Editing an antibody Fv against a bacterial nucleotidyl transferase domain

The target, a bacterial polymerase nucleotidyl transferase domain-containing protein: MNKKVEIKQIAELIKEKLLINSIFLFGSYAYGNPDSDSDIDLCVVTNDEKRKLDIIREIRKLVMPFIKEPLDLLVYKVDEFNSRAAIKSTLEYKIKNEGILL

The starting Fv: VH: EVKLLESGGGLVKPGGSLKLSCTASGIEYVVPDMSWVRQIPEKRLEWVASIETNGETQYPDSVAGRFTISRDNVRNILYLQMSSLRSEDTALYYCARGFFLNYWGQGTLVTVSS VL: DIVMTQAAFSNPVTLGTSASISCRSTKSLVYSNGNTFLYWYLQKPGQSPQLLIYQLSNRASGVPNRFSSSGSGTDFTLRISRVEAEDVGVYYCAQAVDEVRTFGGGTKLEIK

A model of the two together, with the target as the first chain:
Amino acid sequence: MNKKVEIKQIAELIKEKLLINSIFLFGSYAYGNPDSDSDIDLCVVTNDEKRKLDIIREIRKLVMPFIKEPLDLLVYKVDEFNSRAAIKSTLEYKIKNEGILL
Amino acid sequence: EVKLLESGGGLVKPGGSLKLSCTASGIEYVVPDMSWVRQIPEKRLEWVASIETNGETQYPDSVAGRFTISRDNVRNILYLQMSSLRSEDTALYYCARGFFLNYWGQGTLVTVSS
Amino acid sequence: DIVMTQAAFSNPVTLGTSASISCRSTKSLVYSNGNTFLYWYLQKPGQSPQLLIYQLSNRASGVPNRFSSSGSGTDFTLRISRVEAEDVGVYYCAQAVDEVRTFGGGTKLEIK
């Protein structure tokens, strides 16, 4: 319950600083029973034209001060995410259909 | 730059209904969390409704079952439907954008009086 | 609900000196990872509230560094160094630990 609020605050920071289409929470915090070793799993879909590696670094710099858990961060451009999420066997399909939109 | 403008306030009798609107500009691609917060003149701030990016809503017990938050993401309009109004609902009603309540409008006054 | 308590008035301050505004909560605002879900807002005369501080000590965009905030799990202090005339207003603390937001009653900053 409190973890949900923490994760929403992280998402708010990302949305404020970057050109974001959507952010999904996935993994055990979204679908399962997280424990003390569980990653925070975020999927960021972006309209930003910067290289994905630069966006990843920027997000990590912005949010790592506010979390203790390891961050599993996926970053996609909008068209890339939509193409992969249309295919039922992909992780992106699961994220789009079962993830929590932040 | 984010700009929020509330409207729809006015004088209403106890037991009545009123629908507030908040128009938002500066929102592109991202559907923000939105909230309504009211202020009794020169006194407390009280949160009264939120709607999350995913559409989930939350209310405090003081208004649960009487107030409904909703929005039109195409037109960028946030609504607060108020029903069964009471004198203690008299307040200046602000809309606010973001989980941190990062940006606030100017407020619209609701007066509930017989 | 978590009750947030503030004194209604600060001691009046001279321009250019420092001021402190206190806030207390009925429950700890510290989450298990050490984050503290405390917020500060300023309402200047005739204006709507504006965000100053999020998560205990982080300044919102555009907030001068003369504003700082610190505290423990239930006791919090907003400090304003070198108070300026534009700092006059009512300061509210707030919490968002469990999706139910509550605000303190506000503390009015007065200039001598």

Binder residues are marked HC (heavy chain) or LC (light chain), and unmarked residues are the target's. Numbering is sequential along each chain. The site centers on a target helix bearing E6, K8, Q9, E12, L13, K15 and E16, with F66 nearby. All structures and binding effects here are computed predictions, not measurements.

What does HC F100V/LC S32D do, given that the CDR-H3 phenylalanine rests on Q9, E12 and L13 and the serine grazes K68? The calculation strongly disfavors it against the starting design. No reliable pose emerges. Valine may be too small to cover the helix, though the added charge could also contribute.

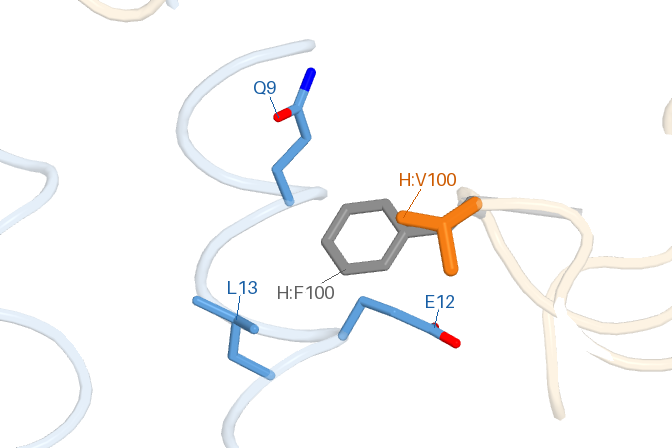
HC F100V laid onto the earlier pose near Q9, E12 and L13, with the old side chain gray, the new orange and target residues blue. These views use one predicted model apiece and draw its polar contacts as dashes; the text counts only contacts that most of the models share.

How does HC N102D/LC N33K fare, where the first asparagine hydrogen-bonds to E16 and the second to E6 and, through its backbone, K68? Predicted binding is about the same. The aspartate sits near the like-charged E16, while the lysine lies along P65 through K68 and bonds to the M64 and I67 backbones. Repulsion and new contacts may cancel.

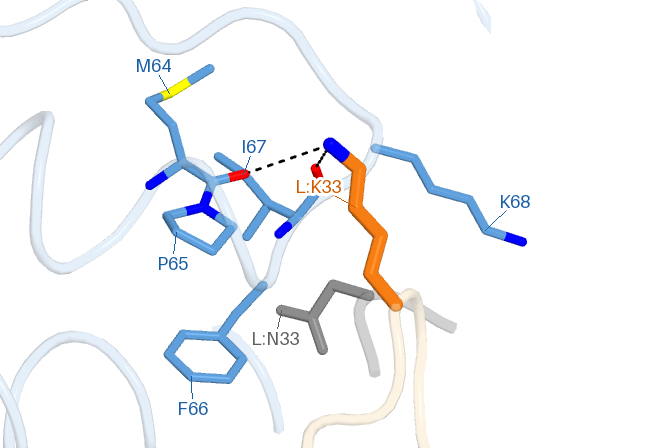
LC N33K beside M64 through K68, with the old binder laid onto the new pose.

What about LC Y31Q, which replaces a CDR-L1 ring that touches N2, K3 and E6 and bonds to the K3 backbone? The calculation has no real preference. Glutamine keeps only the E6 contact, but LC S32 bonds to E6 and HC R97 pairs with E16, perhaps compensating.

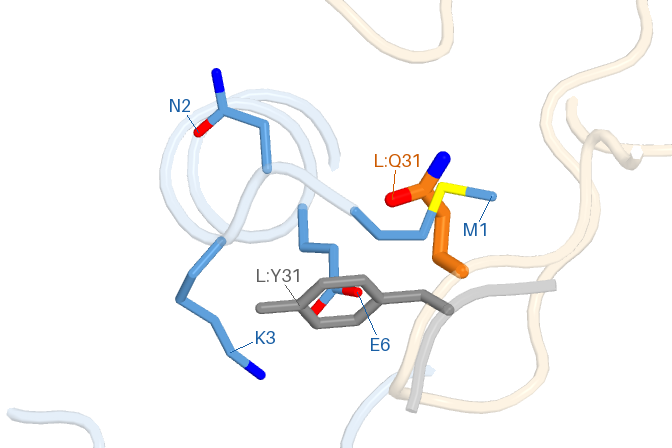
LC Y31Q near M1, N2, K3 and E6.

What follows from HC F99M, where the ring lies against V5, K8, Q9 and E12? This mutant is predicted to bind worse. Methionine gains a backbone hydrogen bond to E12 but loses V5, suggesting that a broad, rigid ring covers this surface better than a flexible chain.

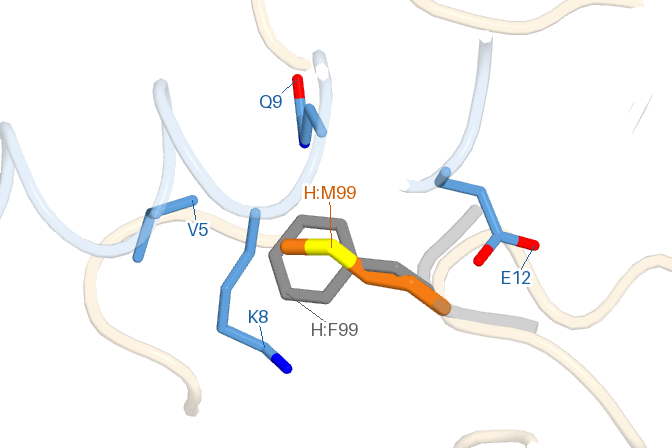
HC F99M against V5, K8, Q9 and E12.

Does HC N54S/LC N33H matter, with the first asparagine skimming I100 and L101 and the second bonded to E6 and K68? The prediction hardly moves. Serine stays peripheral, while histidine settles against F66, I67 and K68 and bonds to the I67 backbone. Like lysine, it seems to trade one set of contacts for another.

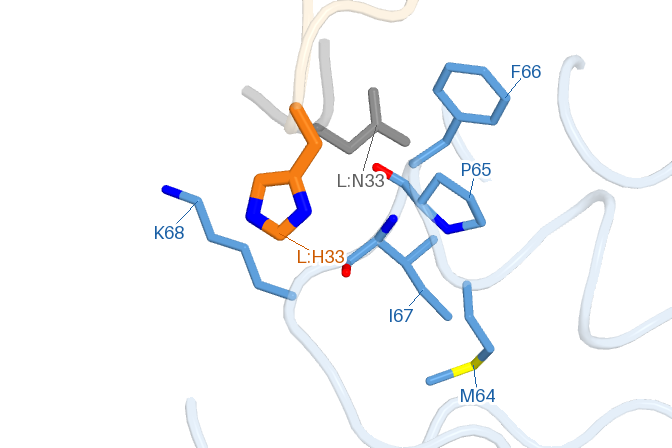
LC N33H beside M64 through K68, with the old binder laid onto the new pose.

What happens with HC F100L/LC Y54D, replacing the ring on Q9, E12 and L13 and a framework tyrosine on F66? Predicted binding is far worse, and the complex cannot be placed with confidence. Losing aromatic surface or putting a charge beside F66 could each be responsible.

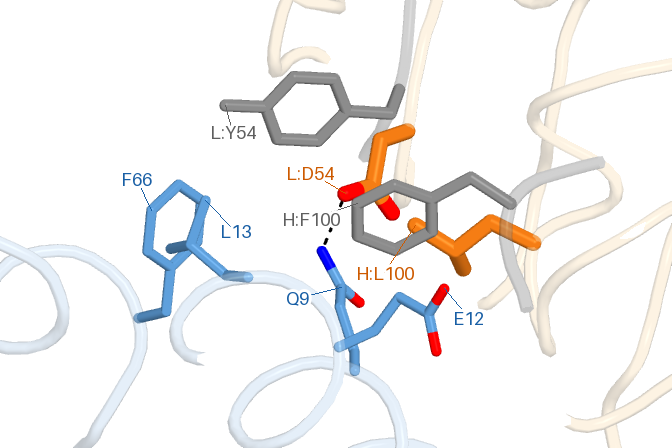
HC F100L/LC Y54D with Q9, E12, L13 and F66.

And HC F99I/LC Y54W, which changes the ring spanning V5, K8, Q9 and E12 along with that same tyrosine on F66? It is heavily disfavored by the calculation, leaving no dependable structure. Branched isoleucine or bulky tryptophan may fit poorly, but their effects cannot be separated.

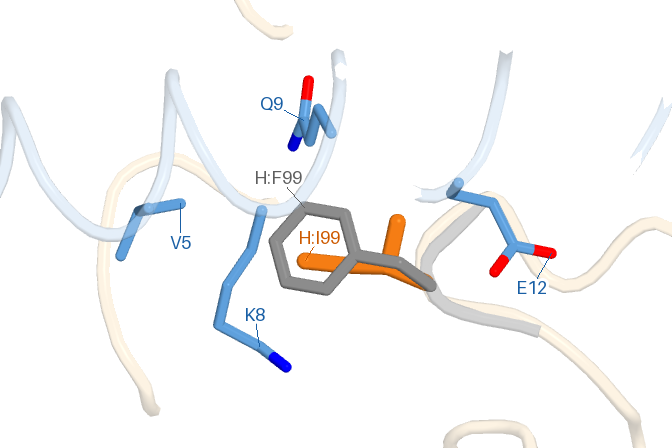
HC F99I with V5, K8, Q9 and E12.

How does HC V30L/LC N35I compare, when the valine contacts K15 and I20 and the asparagine touches F66 and bonds to its backbone? The pair is predicted to bind worse. Leucine only brushes I20 and N21, and isoleucine still touches F66 but has no polar group for the bond. Either loss could matter.

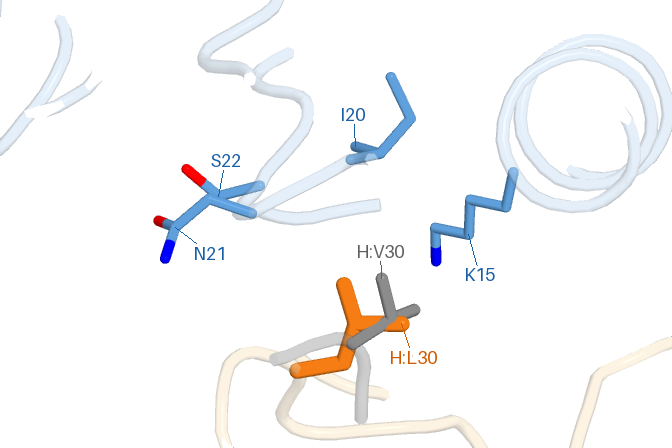
HC V30L near K15, I20, N21 and S22.

What does HC F100N do alone, at the ring covering Q9, E12 and L13? The mutant is predicted to bind far worse, with no trustworthy pose. This isolates the position: together with the valine and leucine mutants, it suggests that the patch needs a large aromatic face.

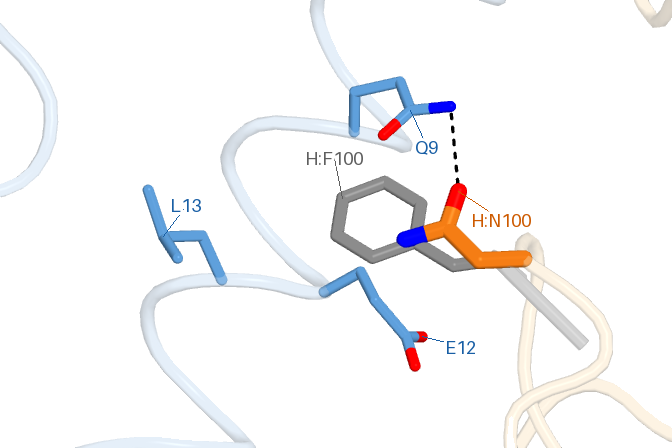
HC F100N with Q9, E12 and L13.

What comes of LC Y31S/LC A96L, where the tyrosine meets N2, K3 and E6 and the CDR-L3 alanine scarcely reaches V5? The calculation strongly favors it, and it replaces the starting design as the running best. Serine hydrogen-bonds to E6 and the leucine's backbone to Q9. LC N33 also gains I67 and E69, and LC V97 reaches M1. The light-chain loops may seat better, though neither edit can take sole credit.

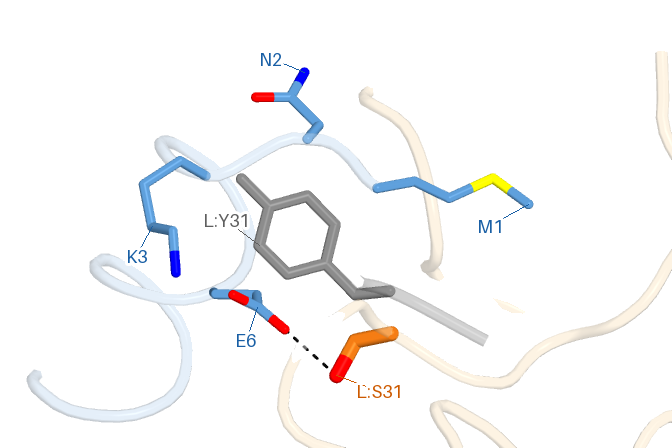
LC Y31S near M1, N2, K3 and E6.

What if LC Q55E puts a charge on the CDR-L2 glutamine that bonds to Q9 and touches F66? Predicted binding stays level with the running best. Glutamate keeps both contacts, so its similar shape and ability to accept a hydrogen bond probably suffice.

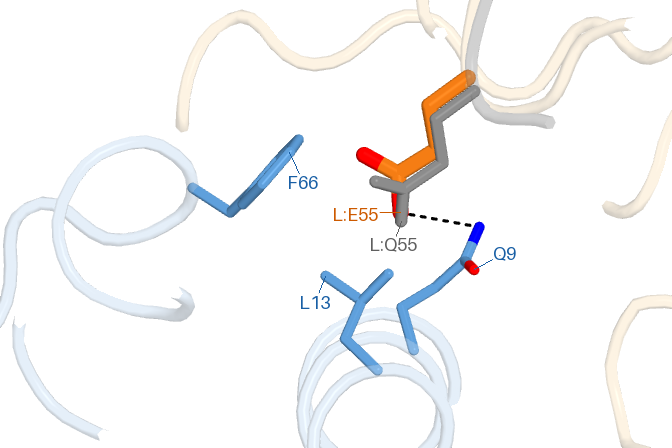
LC Q55E with Q9, L13 and F66.

How does LC V97I affect things, where the CDR-L3 valine leans on M1? It is predicted to bind better and is carried forward. Isoleucine touches the same residue, so the contacts do not explain the gain, although its extra carbon may add nonpolar packing.

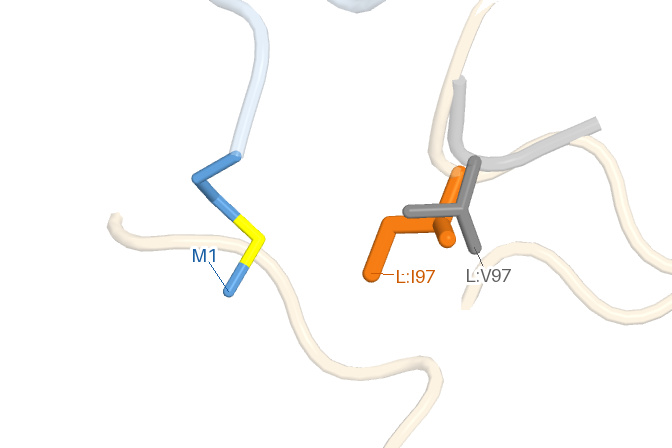
LC V97I beside M1.

What about HC P32Y/LC N58Y, changing a CDR-H1 proline with no lasting target contact and an asparagine against F66? The calculation favors this mutant, which becomes the running best. HC Y32 lies on K15 and bonds to its backbone, while LC Y58 meets F66. The HC V31 backbone gains a bond to K15, while HC V30 loses K15, HC Y29 loses L19 and HC N102 loses its E16 bond. Either ring's added surface might outweigh those losses.

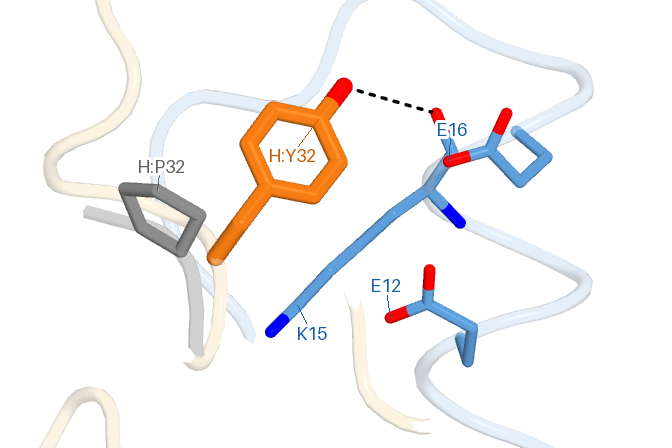
HC P32Y near E12, K15 and E16.

Where does LC N35D/LC Y54T lead, now that the asparagine bonds to E6 and the F66 backbone and the tyrosine rests on L13? Binding is predicted to be worse. Aspartate bonds to Q9 instead, and threonine makes no consistent contact. Like isoleucine earlier, aspartate cannot donate a side-chain hydrogen bond to F66, a plausible cost alongside the lost L13 packing.

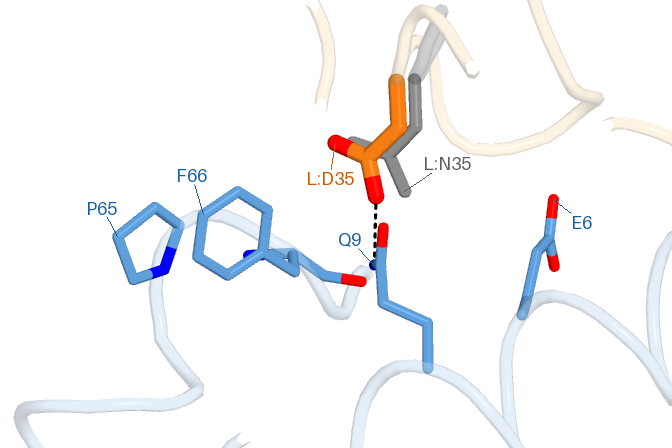
LC N35D with E6, Q9, P65 and F66.

What does LC A60F do at a CDR-L2 alanine that has no regular target partner? The calculation rates it about the same. The ring reaches E16 and HC N102 regains its bond there, but a nonpolar ring may earn little against a charged side chain.

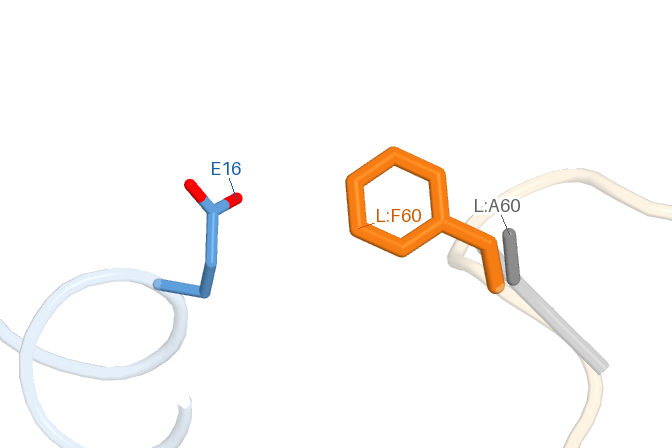
LC A60F beside E16.

And HC N102S, which shortens an asparagine now hydrogen-bonded to E12? Predicted binding is essentially unchanged. Serine only grazes E12 and E16, and HC Y103 loses its bond to E16. These bonds may be worth little more than bonds to water.

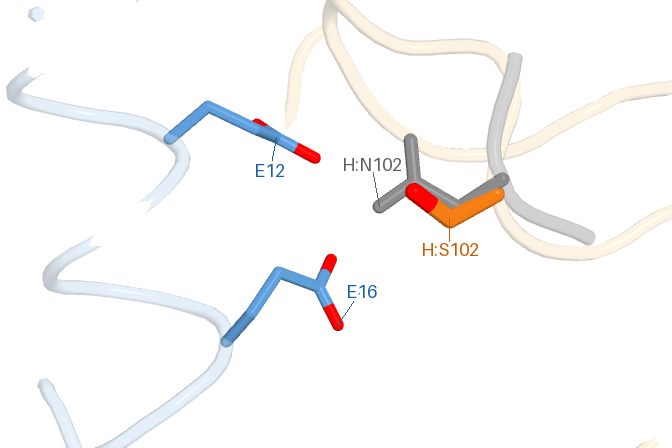
HC N102S near E12 and E16.

The best design overall carries HC P32Y and LC Y31S/N58Y/A96L/V97I. It is predicted to bind far better than the start, with a confidently modelled interface.

Its sequence: VH: EVKLLESGGGLVKPGGSLKLSCTASGIEYVVYDMSWVRQIPEKRLEWVASIETNGETQYPDSVAGRFTISRDNVRNILYLQMSSLRSEDTALYYCARGFFLNYWGQGTLVTVSS VL: DIVMTQAAFSNPVTLGTSASISCRSTKSLVSSNGNTFLYWYLQKPGQSPQLLIYQLSYRASGVPNRFSSSGSGTDFTLRISRVEAEDVGVYYCAQLIDEVRTFGGGTKLEIK

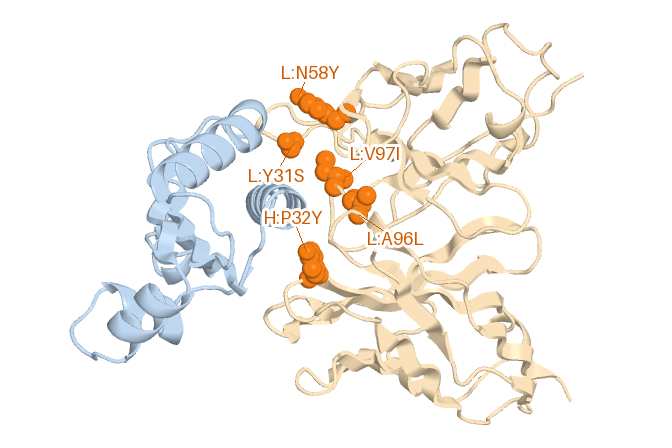
The whole final complex, with the target pale blue, the binder pale orange and side chains that differ from the start as orange spheres.

What, then, does this target want? The predictions favor aromatic rings at HC 99 and HC 100, covering the helix from V5 to L13. Around them in the model, acidic HC D33, HC E52, HC E56 and LC E99 pair with K4 or K8, and HC R97 pairs with E16, though none of these is tested by an edit. Isoleucine at LC 97 is favored against M1. A small polar serine at LC 31 with leucine at LC 96 is favored as a pair, as are tyrosines at HC 32 and LC 58, facing K15 and F66. LC 33, LC 55, LC 60, HC 54 and HC 102 appear tolerant of the edits tried.

The clearest thing to avoid is replacing either CDR-H3 phenylalanine with a nonaromatic side chain. The predictions also favor keeping the hydrogen-bond donor at LC N35 and the tyrosine at LC 54, though that evidence comes only from paired edits.